# A minibinder for the copper chaperone PCu(A)C

The binder covered a face of the bacterial copper chaperone PCu(A)C made of strands rich in methionines and aromatic residues, bordered by loops that carry lysines. All structures and outcomes here were computed, and none was measured at the bench.

Target sequence: MLNFSAKKMSIFKNKTGFFLFLPFLYCLNISPGFCDTWEAKDLLIDHAYAFTAMSGKNGAAYFHIVNQGNSADDLIGVESPISDKTTLHQSVHENGIMKMRSVSSIAIPANSKVFLKPGDYHVMLFGLKKPLRAGEQFPMRVIFKKSGSAEILVRIFKMKTGDHE

Starting binder, 86 residues: DKEAIIALYKEASKQMAIFAENPDDEEAKEVKEALLSLSFPKSEEYKEAKEVLKDEDITKEDLEEVVHYLYLSLFSDYPEEYEAFQ

Backbone model:
Amino acid sequence: MLNFSAKKMSIFKNKTGFFLFLPFLYCLNISPGFCDTWEAKDLLIDHAYAFTAMSGKNGAAYFHIVNQGNSADDLIGVESPISDKTTLHQSVHENGIMKMRSVSSIAIPANSKVFLKPGDYHVMLFGLKKPLRAGEQFPMRVIFKKSGSAEILVRIFKMKTGDHE
Amino acid sequence: DKEAIIALYKEASKQMAIFAENPDDEEAKEVKEALLSLSFPKSEEYKEAKEVLKDEDITKEDLEEVVHYLYLSLFSDYPEEYEAFQ
Repeated sequence: MLNFSAKKMSIFKNKTGFFLFLPFLYCLNISPGFCDTWEAKDLLIDHAYAFTAMSGKNGAAYFHIVNQGNSADDLIGVESPISDKTTLHQSVHENGIMKMRSVSSIAIPANSKVFLKPGDYHVMLFGLKKPLRAGEQFPMRVIFKKSGSAEILVRIFKMKTGDHE
Repeated sequence: DKEAIIALYKEASKQMAIFAENPDDEEAKEVKEALLSLSFPKSEEYKEAKEVLKDEDITKEDLEEVVHYLYLSLFSDYPEEYEAFQ
């Protein structure tokens, strides 16, 4: 199987490898996108992004949660030093108009994916302590009812650049 | 201007509710044209949103991003009107 690496070396560079590869070196050959994932027990968080915003204004942040476990969980809180107050919200359609409402939690069913994204669930960042500039990032703590918490990094983009994918 | 921001928010909210019933790229083009028919406030946030809306190849995802950005701008600029609208 591992012809690559000496032959074993060429497989090392181009294929999912067995544990014959150094984990650190293997990680260096992966695009930065793989280094943008975080875990809390069986929950995987990735695709964390926000759009540009001015200091003293409000912003929003988004991310994906994959529950790889057989037990349901809940996202019950978010915190960030970037803002005065950080809360969970959802865009909802009511009486022929779209509204944004705070929610106390977001259910994460077993073996499921939950996406925070524009037009749906999202994080509100009230009272930004500094501007959100494209190409920068800020920390956020995501808090689950059962799985504990994770410290994630939120990357900042301009709208419709595609770079946040 | 406050009146322009509120008008833009109300139209965006209405169009996105209709759009949510039939979400495709063709409907997104009709929604963007409805929004572009309104006056946009001159601040940088609204200027950026308007420039994205002018894209000929706008998708439903692009429209959702822009409209959500407009909502954030309203909430930032006029939080009391935002809360009353909820």

At the start, the binder's helix 4 lay across the target's Phe51, Tyr62 and Met124, while helices 1 and 5 met the target strand running from Ile97 to Met100. Each mutant was made from the best design so far, and its edits were carried forward only where stated.

## 1. D62F

With D62F, the modelled complex seemed more loosely bound. The binder's Asp62, on helix 4, had formed a salt bridge with target Lys160. Phenylalanine lay against target Met159 and Lys160 but could not pair with the charge, and binder Asp55 lost its bridge to the same lysine. The added nonpolar contact apparently did not repay those losses.

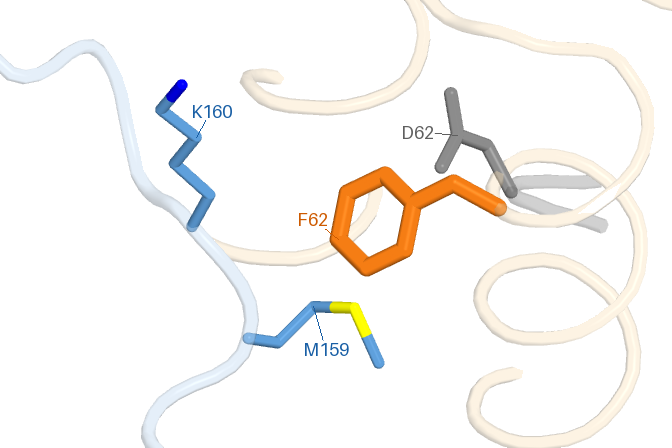
D62F beside target Met159 and Lys160, with the old side chain gray, the new one orange and target residues blue. Each close-up shows one of several predicted models, with close polar atoms joined by dashes; the text counts only contacts that most of the models share.

## 2. V67L+L72F+Q86R

Relative to the starting design, V67L+L72F+Q86R weakened the predicted interaction. On helix 4, Phe72 kept the leucine's contacts with target Gly59, Ala60 and Met124 and added Asn58 and Met100. At the binder's C-terminus, Arg86 gave up a hydrogen bond to the backbone of target Met100, while position 67 hardly met the target in either form. No single edit could be blamed.

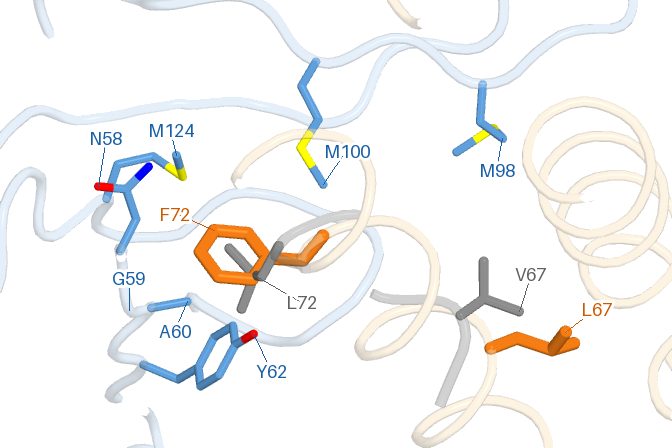
L72F and V67L, with target residues including Ala60, Met98, Met100 and Met124.

## 3. L72F+F85A

Between L72F+F85A and the starting design, the predicted advantage went to the starting design. Ala85, on helix 5, lost the ring that had rested on target Ile97. Binder Phe72 again reached more target residues than leucine, but binder Phe75 left target Phe126 and binder Asp55 left target Lys160. Wider contact at one position did not guarantee a better interface.

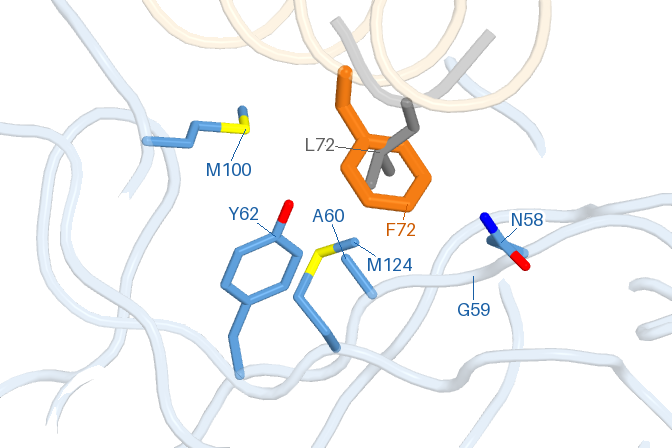
L72F among target Asn58, Ala60, Met100 and Met124.

## 4. E64L+D77P

The binder carrying E64L+D77P was predicted to bind less well than the starting design. Leu64 only grazed target Pro118, as the glutamate had. Pro77 removed a salt bridge to target Lys57, and binder Phe75 came away from target Met124 and Phe126. Proline lacks a backbone amide hydrogen, so it may also have distorted this end of helix 4.

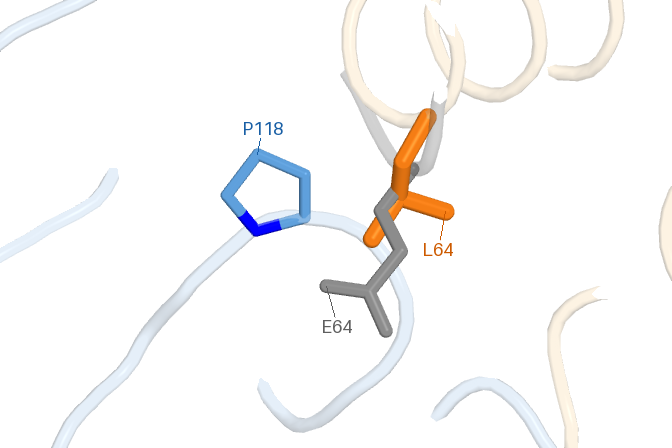
E64L near target Pro118.

## 5. A20K+E45D

With A20K+E45D, the modelled complex seemed more tightly bound, and both edits were carried forward. On helix 3, Glu45 had only brushed target Met54 and Lys57, whereas the shorter aspartate formed a salt bridge with that lysine. On helix 1, Lys20 lost the alanine's contact with target His93, while binder Tyr9 and Lys10 picked up target Met98 and Ile97, respectively. Either the bridge or the rearranged helix 1 contacts could account for the gain.

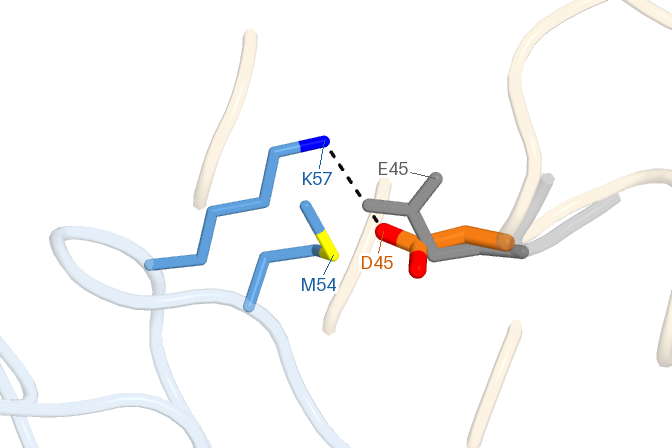
E45D beside target Met54 and Lys57.

## 6. D45S+E64I+E65Y

Relative to the best design so far, D45S+E64I+E65Y made the predicted interaction far weaker. The binder could not be placed reliably, so its new contacts were unknown. Previously, Asp45 had paired with target Lys57, Glu64 had touched target Pro118, and Glu65 had lain on target Phe51 and Pro118 while hydrogen bonding to target His164 and the Lys160 backbone. Losing these acids together may have removed too many anchors.

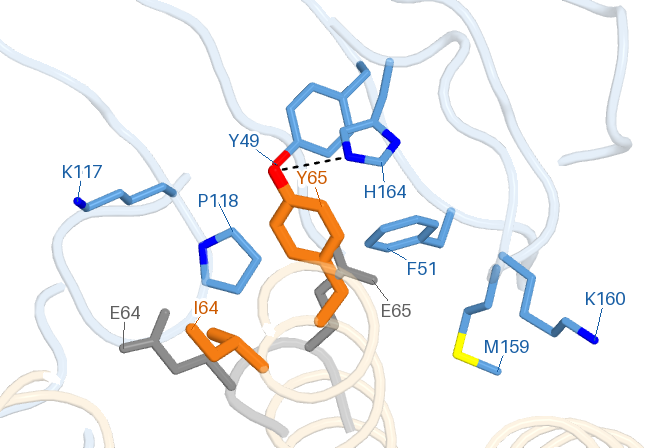
E65Y and E64I, with target residues including Phe51, Pro118, Lys160 and His164.

## 7. S13G

Set against the best design so far, S13G was at a large disadvantage in predicted binding. Ser13, on helix 1, had nestled against target Ile97 and Met98 and hydrogen bonded to the latter's backbone. Glycine offered only a bond between backbones, and binder Tyr9 and Lys10 lost their hold on that strand. New contacts from binder Ala17, Lys20 and Val66 apparently did not compensate in this sequence.

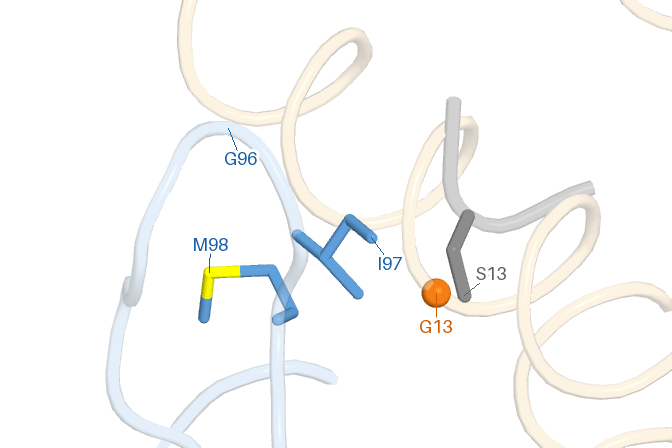
S13G beside target Gly96, Ile97 and Met98.

## 8. D55P+E61K

The mutant carrying D55P+E61K fell far short of the best design so far in predicted binding, and its position on the target was uncertain. Asp55, in a binder loop, had formed a salt bridge with target Lys160, while binder Glu61 had made no lasting contact. The missing acid, a stiffened loop or the charge reversal could each have contributed.

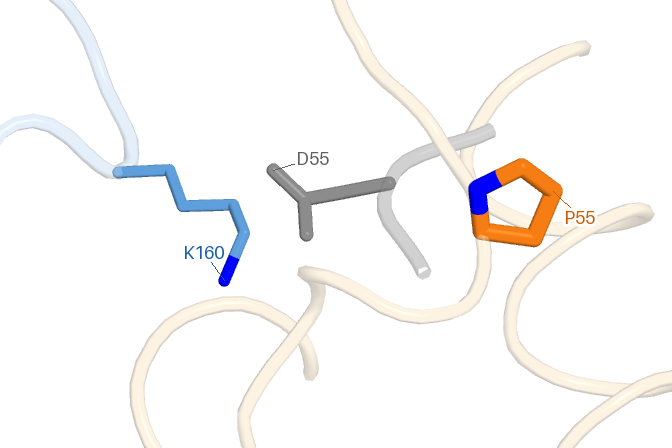
D55P laid onto the earlier design's pose, near target Lys160.

## 9. E48M+E64G

With E48M+E64G, the computed complex appeared more loosely bound. On helix 3, Met48 traded a hydrogen bond to the backbone of target Met159 for packing against that residue. Gly64 no longer reached target Pro118, and binder Leu72 slipped off target Ala60. Glycine's flexibility may also have made helix 4 less steady.

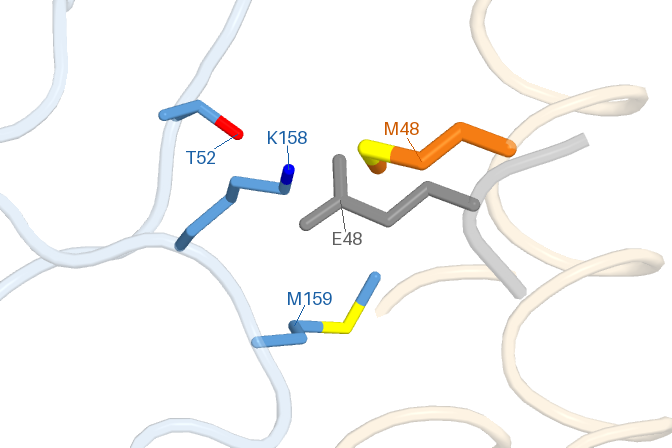
E48M near target Thr52, Lys158 and Met159.

## 10. S13G+M16Q+D62E

Compared with the best design so far, S13G+M16Q+D62E strengthened the predicted interaction, and all three edits were kept. Gly13 again bonded backbone to backbone with target Met98, and binder Tyr9 and Lys10 again let go. This time Gln16 settled on target Met98, which the methionine had only skimmed, and binder Lys14 and Ala17 reached target Ile97. Glu62 preserved the salt bridge to target Lys160.

Since S13G alone had fared so poorly, its effect evidently depended on the accompanying edits. One possibility is that Gln16 helped seat helix 1 along the target strand, although the longer acid at binder position 62 may also have mattered.

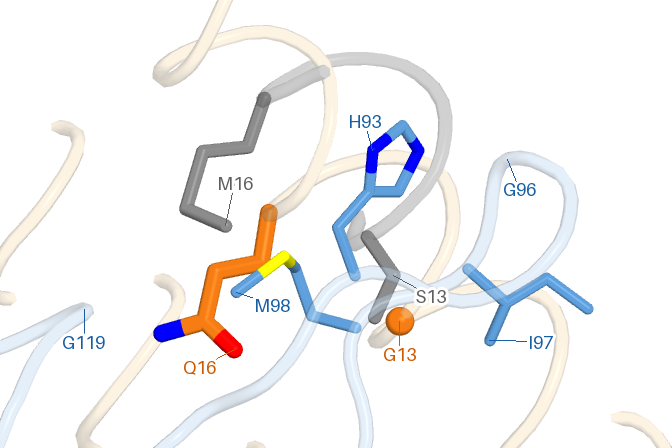
S13G and M16Q, with target residues including His93, Ile97 and Met98.

## 11. A17K+K20R+E65D

Between A17K+K20R+E65D and the best design so far, predicted binding strongly favored the latter. Binder Lys20 had by now acquired a salt bridge to target Asp120 and a hydrogen bond to the target's Gly119 backbone, and arginine made neither. The bulky Lys17 exchanged target Ile97 for His93 and Gly96. Asp65 gained a hydrogen bond to target His164 but lost target Pro118. Each edit thus gave something up.

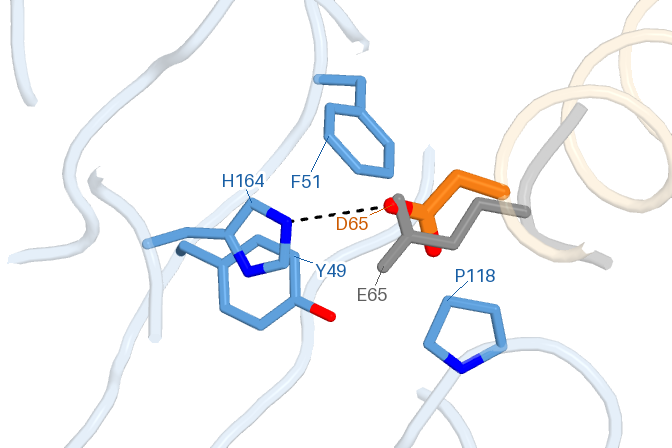
E65D among target Tyr49, Phe51, Pro118 and His164.

## 12. L72I

The binder carrying L72I underperformed the best design so far in predicted binding. Isoleucine retained target Met100 and Met124 and added Ala60, but binder Tyr71 came off target Met98 and binder Lys14 off target Ile97. Isoleucine branches closer to the backbone than leucine, which may have suited this spot on helix 4 less well.

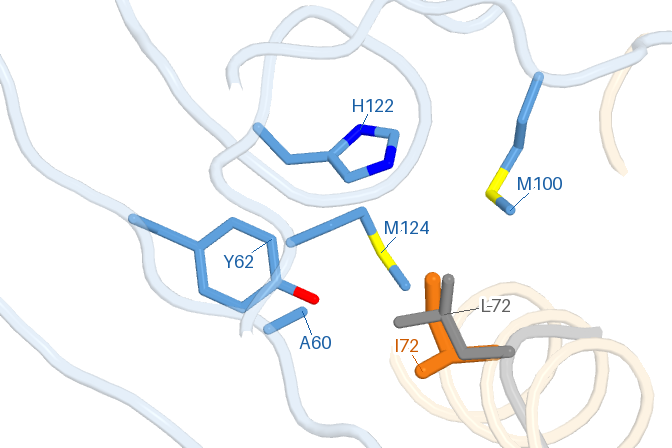
L72I, with target residues including Ala60, Met100 and Met124.

## 13. E65D+L72M

With E65D+L72M, the modelled complex seemed much more loosely bound. Met72 touched the same target methionines as leucine, while Asp65 again swapped target Pro118 for His164. Binder His68 lost target His122, and helix 1 lost target Ile97. A second large setback involving E65D suggested that glutamate's reach mattered, though that edit was never tried alone.

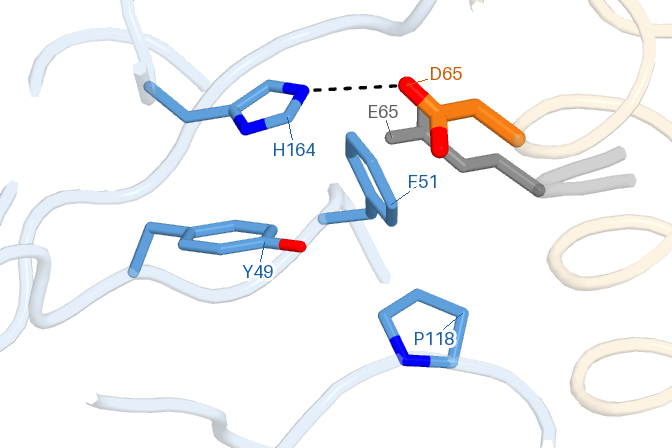
E65D beside target Tyr49, Phe51, Pro118 and His164.

## 14. K14Q

Relative to the best design so far, K14Q left the predicted interaction about as strong, and it was not kept. Glutamine leaned on target Ile97 as lysine had, suggesting that this helix 1 contact needed no charge. Binder Lys20 and Val66 lost their contacts with target Gly119 and Met159, respectively, at no evident cost.

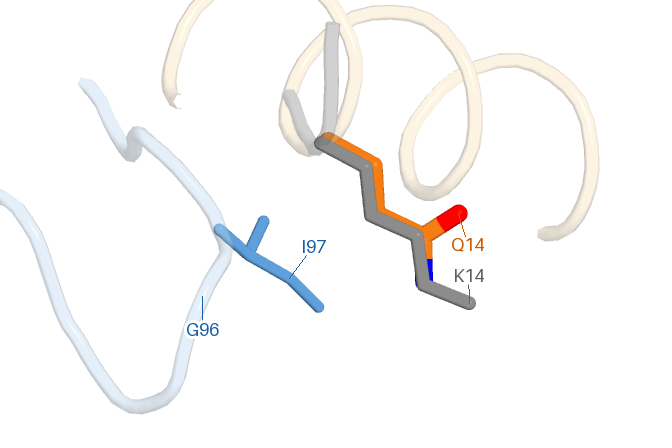
K14Q next to target Gly96 and Ile97.

## 15. F75L

Against F75L, the best design so far held the advantage in predicted binding. The ring of Phe75, on helix 4, had spanned target Met100, Met124 and Phe126. Leucine scarcely reached the methionines and missed the phenylalanine. Sulfur-containing and aromatic side chains pack well against a broad ring, so the smaller residue probably left this patch underfilled.

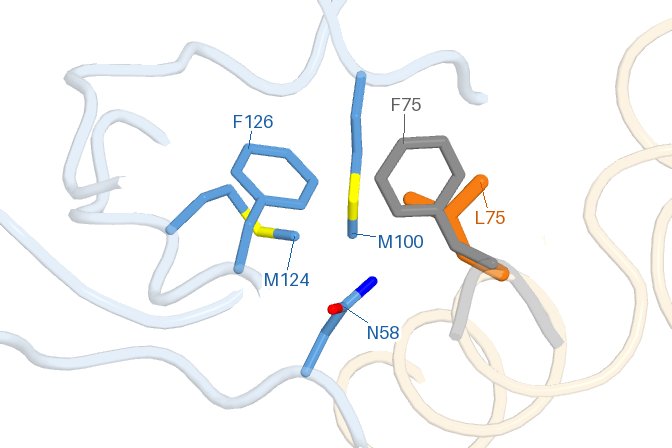
F75L facing target Asn58, Met100, Met124 and Phe126.

## 16. E61I

The mutant carrying E61I outperformed the best design so far in predicted binding, and the edit was carried forward. Neither side chain at this helix 4 position made sustained contact with the target. The only new neighbors were binder Lys42 and target Lys57, whose like charges would ordinarily repel, so the contacts did not explain the gain.

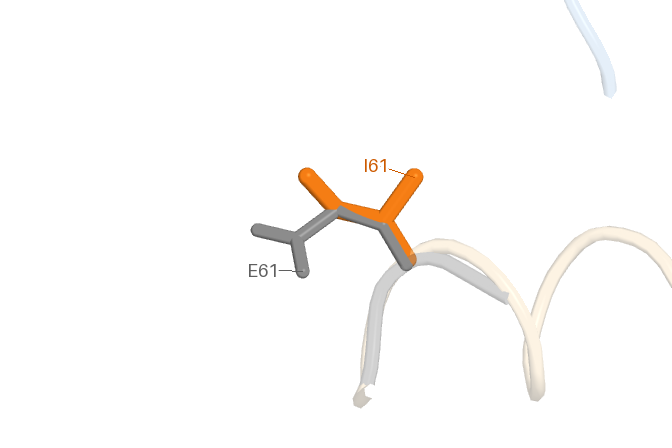
E61I, with no target residue close enough to be drawn.

## 17. K42D+L72I

Compared with the best design so far, K42D+L72I made the predicted interaction much weaker. Asp42, in a binder loop, removed the positive charge near target Lys57 but formed no bridge with it. Ile72 added target Gly59 and Ala60 to its methionine contacts. These changes did not explain the drop, although L72I had already been unfavorable alone.

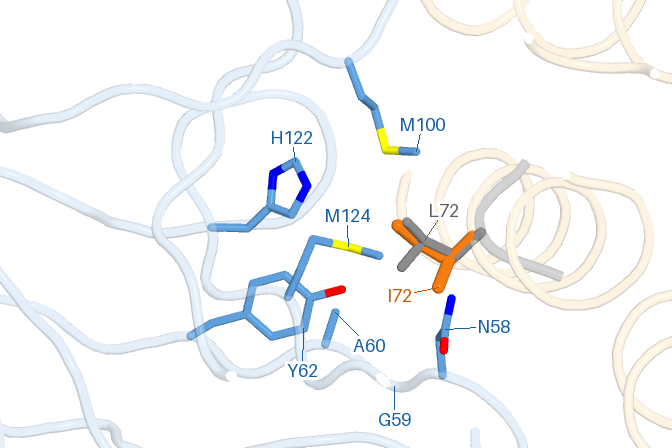
L72I, with target residues including Gly59, Ala60, Met100 and Met124.

## 18. Y9F+F40L+K42D

With Y9F+F40L+K42D, the computed complex seemed less tightly bound. None of the new side chains engaged the target. Elsewhere, binder Lys20 and Tyr69 lost hydrogen bonds to the target backbone at Gly119 and Thr52, respectively, hinting at an indirect effect on the binder's shape or seating.

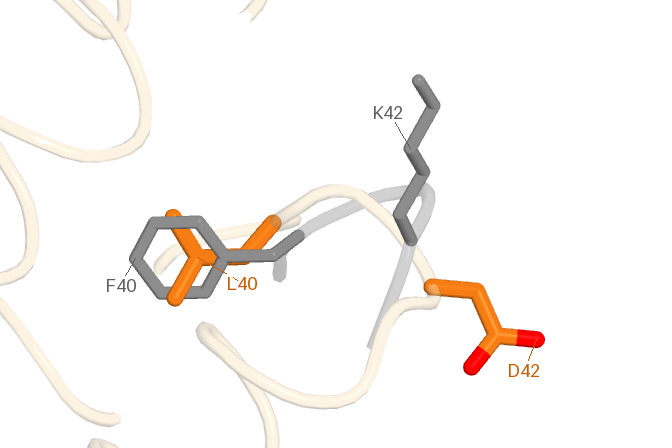
K42D and F40L, with no target residue near enough to be drawn.

## The final design

The best design overall was mutant 16, which carried S13G+M16Q+A20K+E45D+E61I+D62E. It was predicted to bind far better than the starting design, and its interface was modelled with confidence.

Final sequence: DKEAIIALYKEAGKQQAIFKENPDDEEAKEVKEALLSLSFPKSEDYKEAKEVLKDEDITKIELEEVVHYLYLSLFSDYPEEYEAFQ

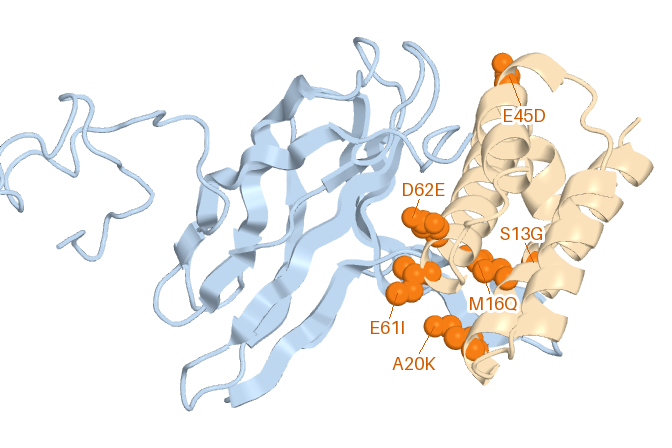
The final complex, with the target pale blue, the binder pale orange and side chains that differ from the start as orange spheres.

## What this target wants from a binder

The predictions favored a largely nonpolar center on helix 4, with leucine at 72 and an aromatic ring at 75 covering target Met100, Met124 and Phe126. Binder His68, Tyr69 and Tyr71 surrounded it with packing and hydrogen bonds, although they were never varied.

At the rim, the favored designs had acids facing the target's lysines: binder Asp45 and Asp77 toward Lys57, and binder Asp55 and Glu62 toward Lys160. They also kept binder Glu65 across target Phe51 and Pro118.

Along the target strand around Met98, the predictions favored a close fit from binder Gly13, Gln16, Ala17 and Lys20, with the glycine succeeding only alongside M16Q+D62E. Binder Tyr82, Phe85 and Gln86 held the same strand through ring packing and hydrogen bonds.

The clearest changes to avoid, each predicted to weaken binding on its own, were phenylalanine for the acid at binder position 62, isoleucine at 72, leucine at 75 and an unaccompanied glycine at 13. Prolines in place of rim acids, a shorter acid at 65, phenylalanine or methionine at 72 and aspartate at 42 also appeared only in poorer mutants, but always together with other edits.